Q: The target is a bacterial GIY-YIG domain-containing protein.

Target sequence: MDLHLKWHQPLSLTDDSANNGVYAVNLDPIPSTPGIYIFLRVHGATAECLYVGKANKLKERVKTQLNNSKLMQGIKNADAGKRRLLFGEFVPKKGQQQKNLLTIERTLIRHYLSIGDQLLNIKGTGLVKNSVSSERPVLKKFIPRVIYFEK

Starting nanobody, numbered sequentially along the chain: EVQLQASGGGFVQPGGSLRLSCAASGYSSLYTAMGWFRQAPGKEREFVSAINLINGDDTYYADSVKGRFTISRDNSKNTVYLQMNSLRAEDTATYYCAPGLVVTENWKPEDVDYWGQGTQVTVSS

Backbone model:
Amino acid sequence: MDLHLKWHQPLSLTDDSANNGVYAVNLDPIPSTPGIYIFLRVHGATAECLYVGKANKLKERVKTQLNNSKLMQGIKNADAGKRRLLFGEFVPKKGQQQKNLLTIERTLIRHYLSIGDQLLNIKGTGLVKNSVSSERPVLKKFIPRVIYFEK
Amino acid sequence: EVQLQASGGGFVQPGGSLRLSCAASGYSSLYTAMGWFRQAPGKEREFVSAINLINGDDTYYADSVKGRFTISRDNSKNTVYLQMNSLRAEDTATYYCAPGLVVTENWKPEDVDYWGQGTQVTVSS
């Protein structure tokens, strides 16, 4: 099965403390279509995924998440860098449906966990962490030190 | 060890051609796009062209270079090229490559988080 996402140009999160919020983002470019959104930080050559989410309607879901104080504060408290929102529309092929977004989300979460990103997703989620680990860090260009998988 | 090195600049007559190369490695895998910017003396740095290395290698061009410049990449995905044809005096600038997350023709210098070294292009009769 090949699940396809069409990614859009990232948006910047801006300080919203003047409106008693944490972050704001321009919602206008975000479509109301099914897809995946990623909150991330960028600091020079480093980019780190902070949170992966799925949505039946991307714009509406992002608007809701901007009001999720625990999530927004977690994003604010991450390591240094500009906070950005990356989003990708799910482009279903024949026989694919919106329920496949769960597979995409779980795959991306496991991918970014495996490369060492500190995801906010895993707090209190009940996500089963199955892993293969390697003791020799000199191999990490080819084999991540920890690879998460779904049983 | 991040590498982001632009090369292939030089002197060329108006109407001539040059091919720039950008060799890139060592930055985050979230950087899935590459682009070219240029800066003429006394001017601000401006967008020239970009290629997304996901979504089927979508390409974008500034209006001033459409039809004259072509962005491409090699099969290894480690090198991005800018083929510059029908060069004009106005194309004289230092050309910089930069990685991006996902980019369009609206990619601005202030959206760039990491710059490579530039290569000089001089178009003169």

A: The structures and binding effects that follow may be plausible, but all are computed and none is measured.

Q: The first round makes Y27W in the binder's CDR1. How does it fare?

A: It outperforms the starting design in silico and becomes the running best. Tryptophan lies against target A45, as tyrosine does, and its larger ring may cover that small residue better. Elsewhere, binder N55 gains contact with target W7, while binder L30 loses target E48 and binder Y114 loses target A45.

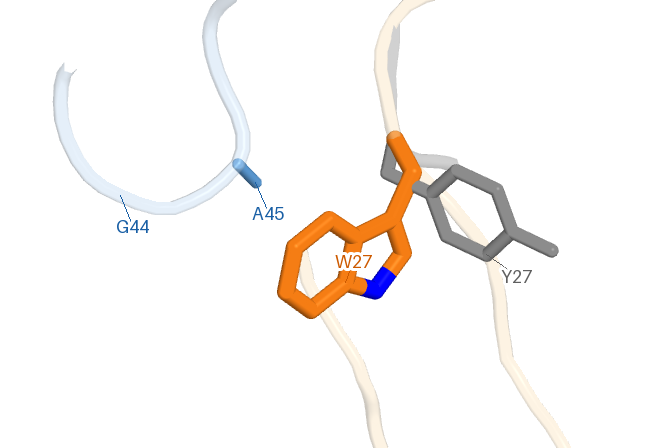
Y27W near target G44 and A45, with the old side chain gray, the new one orange and target residues blue. Each close-up shows one of several predicted models, with close polar atoms joined by dashes; the description keeps to bonds found in a majority of the models.

Q: With W27 in place, what does Y31N do in the same loop?

A: Predicted affinity is far lower. Tyrosine rests on target A45 and hydrogen-bonds to the backbone of target G44, whereas the asparagine variant has no reliable pose. Asparagine can form hydrogen bonds too, but probably lacks the reach and flat surface needed here.

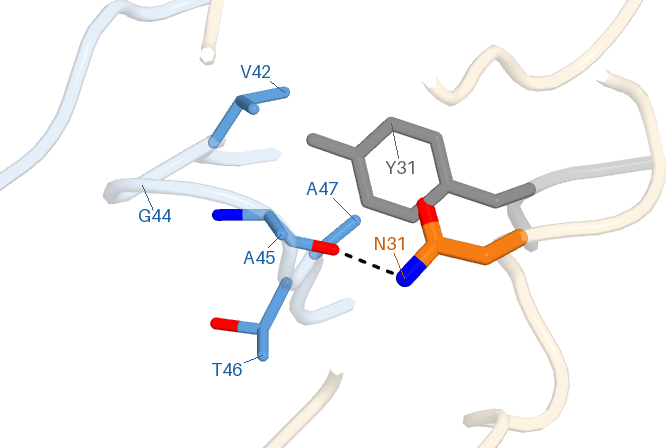
Y31N with target V42, G44, A45, T46 and A47.

Q: What about V102S, in CDR3?

A: It ranks lower than the running best. Valine sits against target W7, H8 and Q9, and serine trades that packing for a hydrogen bond to the H8 backbone. Binder I54 and N55 also lose their hold on target K6 and W7, although binder L30 regains target E48. The new bond apparently cannot replace the nonpolar contact.

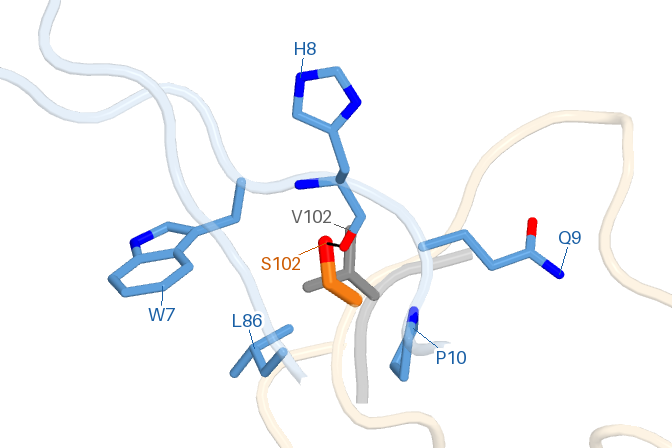
V102S beside target W7, H8, Q9, P10 and L86.

Q: And L101F, next door?

A: That is far inferior by the score. Leucine nestles against target P10 and L40, but with phenylalanine the complex cannot be modelled with confidence. Both are hydrophobic, so the likely problem is the size and shape of the rigid ring.

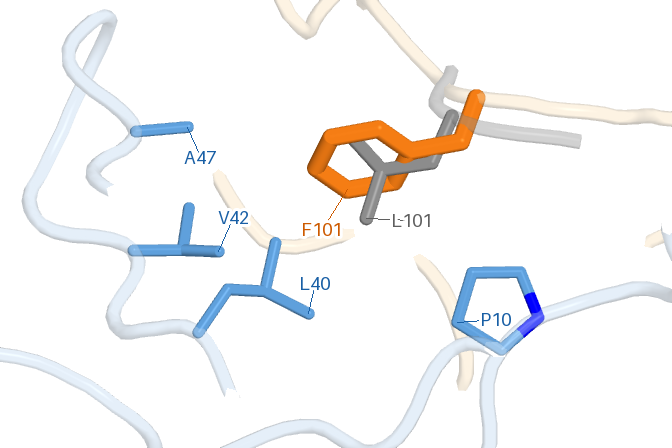
L101F among target P10, L40, V42 and A47.

Q: How does V103Y, also in CDR3, turn out?

A: It underperforms in silico by a wide margin. Valine only grazes target Q9, and tyrosine finds no consistent partner. Binder V102 and T104 gain packing on target P10 and Q9 respectively, but binder I54 and N55 lose their contacts with target K6 and W7. The bulky ring may shift how the loops sit.

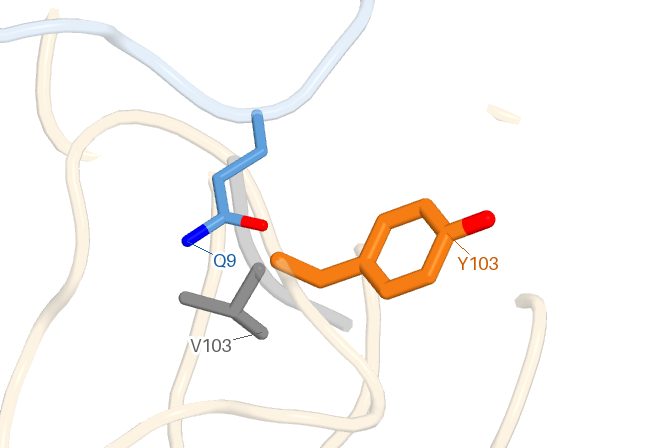
V103Y near target Q9.

Q: Back in CDR1, what comes of G26R?

A: It ranks far lower, with no dependable pose. Glycine merely brushes target A45, so lost contacts do not explain this. The loop may need glycine's backbone freedom.

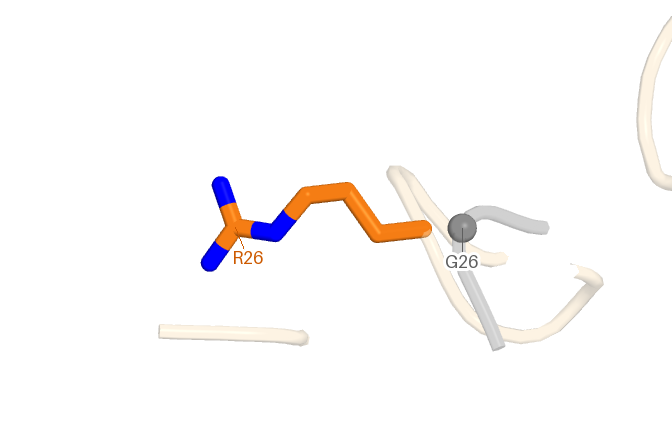
G26R, with no target residue close enough to be drawn.

Q: The next round combines I54A + L101S, in CDR2 and CDR3. What happens?

A: Predicted affinity is much lower, and the binder's placement becomes uncertain. In the running best, I54 leans on target W7, and L101 on target P10 and L40. Both replacements remove hydrophobic surface, a plausible cause, but their effects cannot be separated.

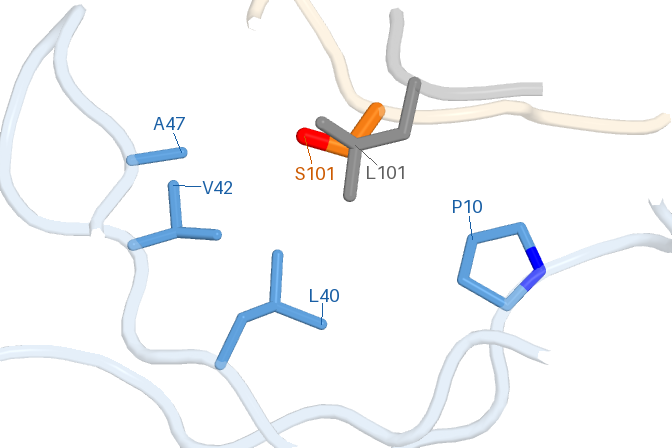
L101S with target P10, L40, V42 and A47.

Q: What is the result of S29D in CDR1?

A: The variant is far inferior by the score and has no trustworthy pose. Serine makes only glancing contact with target I115, which explains little. A negative charge may be poorly accommodated beside that nonpolar side chain.

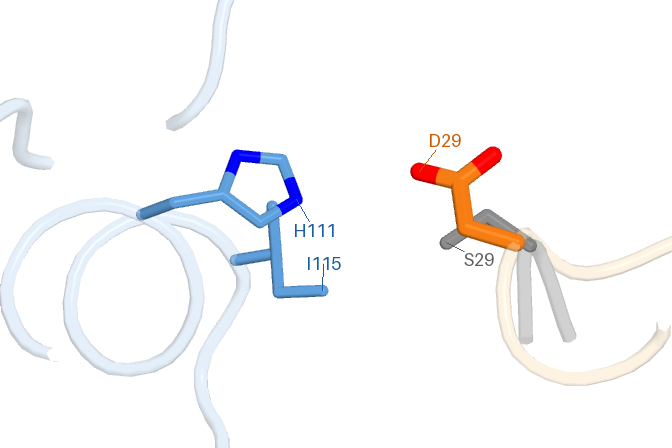
S29D laid onto the earlier design's pose, near target H111 and I115.

Q: And N55S + L101T, again in CDR2 and CDR3?

A: The pair ranks far below the running best, with no convincing placement. Binder N55 touches target K6 and W7 and hydrogen-bonds to the W7 backbone, which a shorter serine might not reach. Threonine puts a hydroxyl where leucine meets target P10 and L40. Either replacement could be responsible, or both.

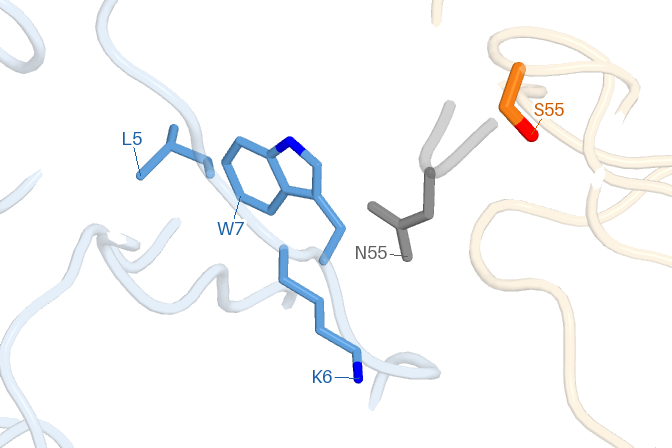
N55S laid onto the earlier design's pose, beside target L5, K6 and W7.

Q: What does L30F do in CDR1?

A: Predicted affinity is higher, and W27 with F30 becomes the running best. Leucine touches target A47 and Y112. Phenylalanine keeps both and adds target I38, L40, C49 and L86, so it appears to fill a hydrophobic hollow that leucine only partly occupies. Binder N55 gives up its packing on target W7 but keeps the hydrogen bond.

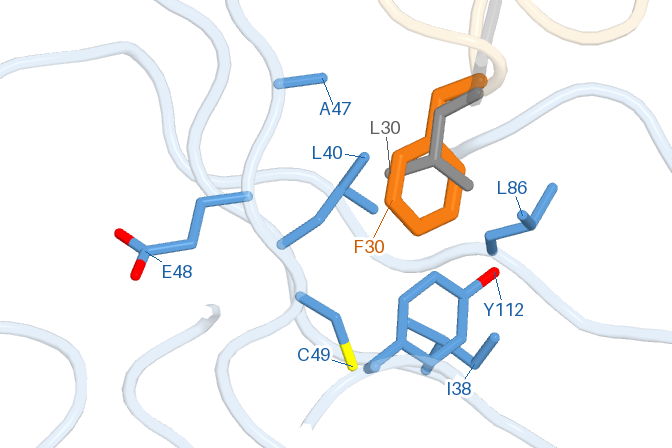
L30F among target I38, L40, A47, E48, C49, L86 and Y112.

Q: On that design, how does S28Y in CDR1 do?

A: It underperforms heavily in silico, leaving the pose unresolved. Serine fits closely against target T46 and A47, with a backbone-to-backbone hydrogen bond to target A45 and another bond to the A47 backbone. Tyrosine is probably too large for so close an approach.

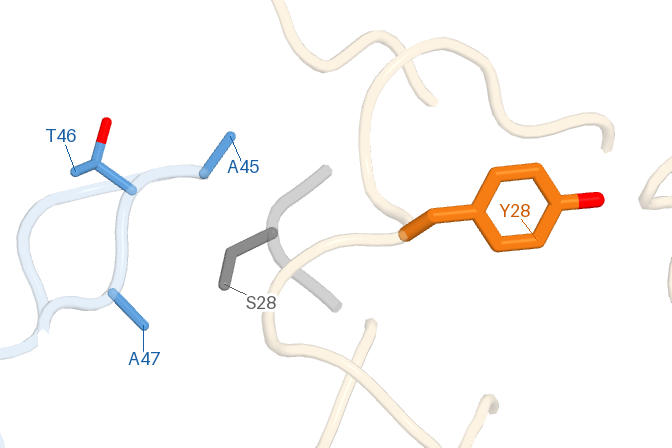
S28Y laid onto the earlier design's pose, with target A45, T46 and A47.

Q: What about S28L + N55E?

A: This ranks far lower, again without a reliable pose. Leucine has no hydroxyl to offer the backbone of target A47. Glutamate, unlike asparagine, has no side-chain hydrogen-bond donor, which may matter at the backbone of target W7. The round does not show which costs more.

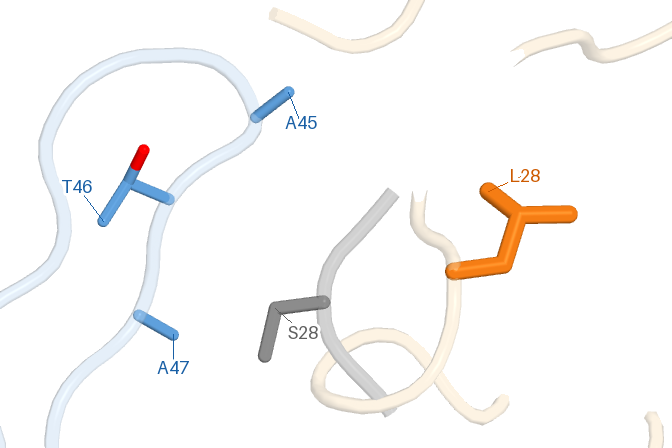
S28L laid onto the earlier design's pose, with target A45, T46 and A47.

Q: And L101K, in CDR3?

A: Predicted affinity is far lower, and no firm pose emerges. In the running best, leucine rests on target P10. Lysine would bring a positive charge into mostly nonpolar surroundings, not far from target R84, which is likely unfavorable.

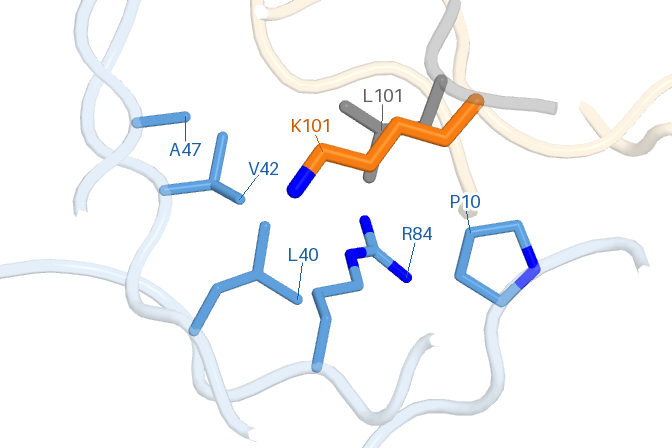
L101K laid onto the earlier design's pose, with target P10, L40, V42, A47 and R84.

Q: How does Y31S + D113V fare, spanning CDR1 and CDR3?

A: It is greatly inferior by the score, and its placement is uncertain. Serine removes the ring that covers target A45 and bonds to the G44 backbone. Binder D113 touches target V42 and forms salt bridges with target K82 and R84, which valine cannot make. Since Y31N alone is very costly, the loss need not come from those bridges.

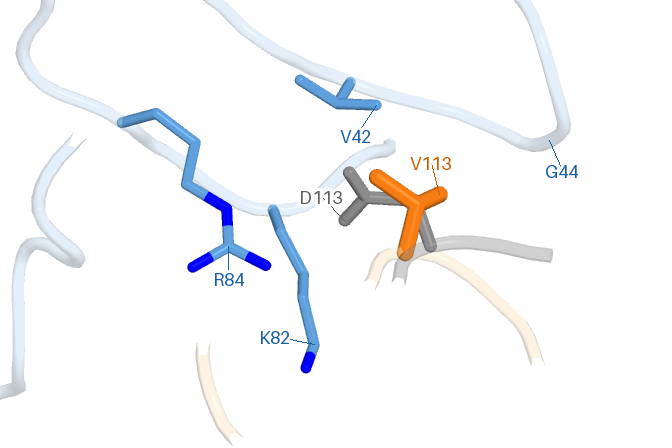
D113V near target V42, G44, K82 and R84.

Q: What follows from Y114D in CDR3?

A: It ranks much lower, with no credible pose. Tyrosine lies against target G44, where the lack of a side chain lets a ring approach the backbone. Aspartate offers a charge and little surface in its place.

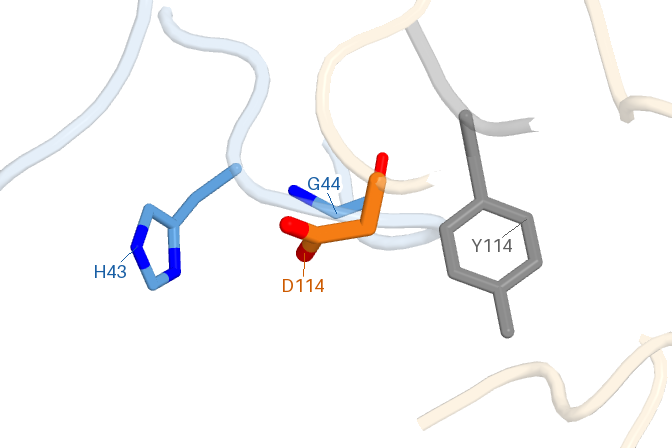
Y114D beside target H43 and G44.

Q: And S28G, in CDR1?

A: It underperforms sharply in silico, and the pose is again unsettled. Glycine could still bond to target A45 through its backbone, but has no side chain to engage target T46 and A47. With the tyrosine result, this suggests the position needs both small size and serine's hydroxyl.

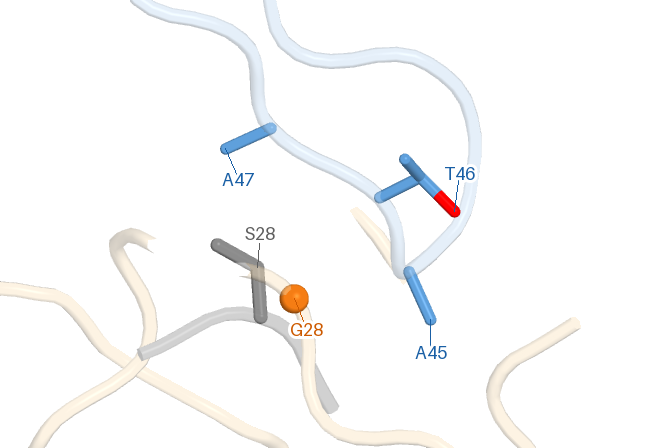
S28G with target A45, T46 and A47.

Q: What does Y114R do?

A: Predicted affinity is far lower, without a dependable pose. Arginine is large, but flexible and charged, and seems unable to stand in for the ring on target G44. Both charges do badly here, which points to the loss of the aromatic ring as the shared cause.

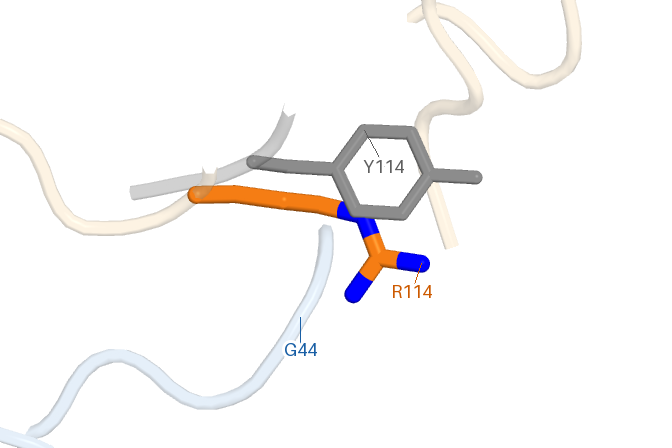
Y114R near target G44.

Q: How does Y31F + L101I turn out?

A: It is superior by the score and becomes the running best. Phenylalanine stays on target A45 but gives up the hydrogen bond to G44, suggesting that the ring matters more than the hydroxyl. Isoleucine keeps target P10 and adds L86, while binder F30 loses target I38. Neither replacement is tested alone, so neither can be credited with the gain.

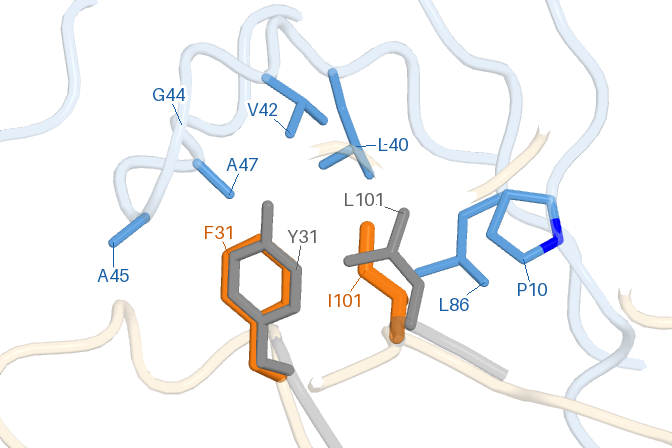
Y31F + L101I with target P10, L40, V42, G44, A45, A47 and L86.

Q: Which design is the best overall?

A: The one carrying Y27W + L30F + Y31F + L101I. It ranks far higher than the start, and its predicted interface is moderately confident.

Final sequence: EVQLQASGGGFVQPGGSLRLSCAASGWSSFFTAMGWFRQAPGKEREFVSAINLINGDDTYYADSVKGRFTISRDNSKNTVYLQMNSLRAEDTATYYCAPGIVVTENWKPEDVDYWGQGTQVTVSS

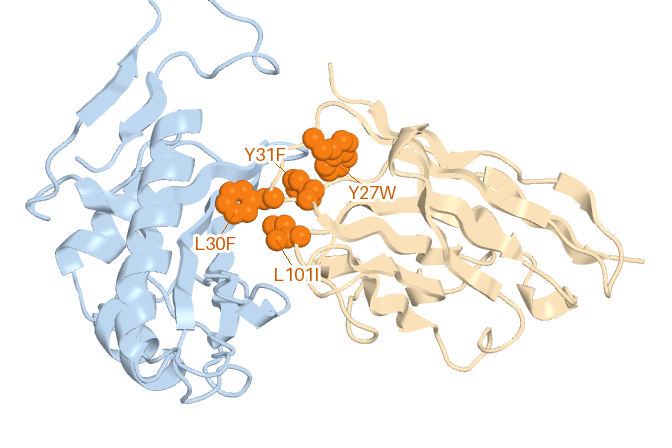
The final complex, with the target pale blue, the binder pale orange and side chains that differ from the start as orange spheres.

Q: What does this target want from a binder?

A: In CDR1, the predictions favor aromatic rings at binder positions 27 and 31 against target A45, and phenylalanine at 30 in the hydrophobic patch around target L40, C49, L86 and Y112. They also favor serine at 28, bonded to the target backbone at A45 and A47.

In CDR3, they favor a medium-sized aliphatic side chain at 101 against target P10, valine at 102 along target W7 to Q9, and tyrosine at 114 on target G44. The modelled interface also retains binder I54 and N55 at target W7, binder T104 bonded to target Q9 and binder D113 paired with target R84, though no round isolates their contributions.

The replacements to avoid, by these predictions, are bulky ones at 26, 28 and 103, glycine at 28, a ring at 101, charges at 29, 101 and 114, and small polar side chains at 31 and 102.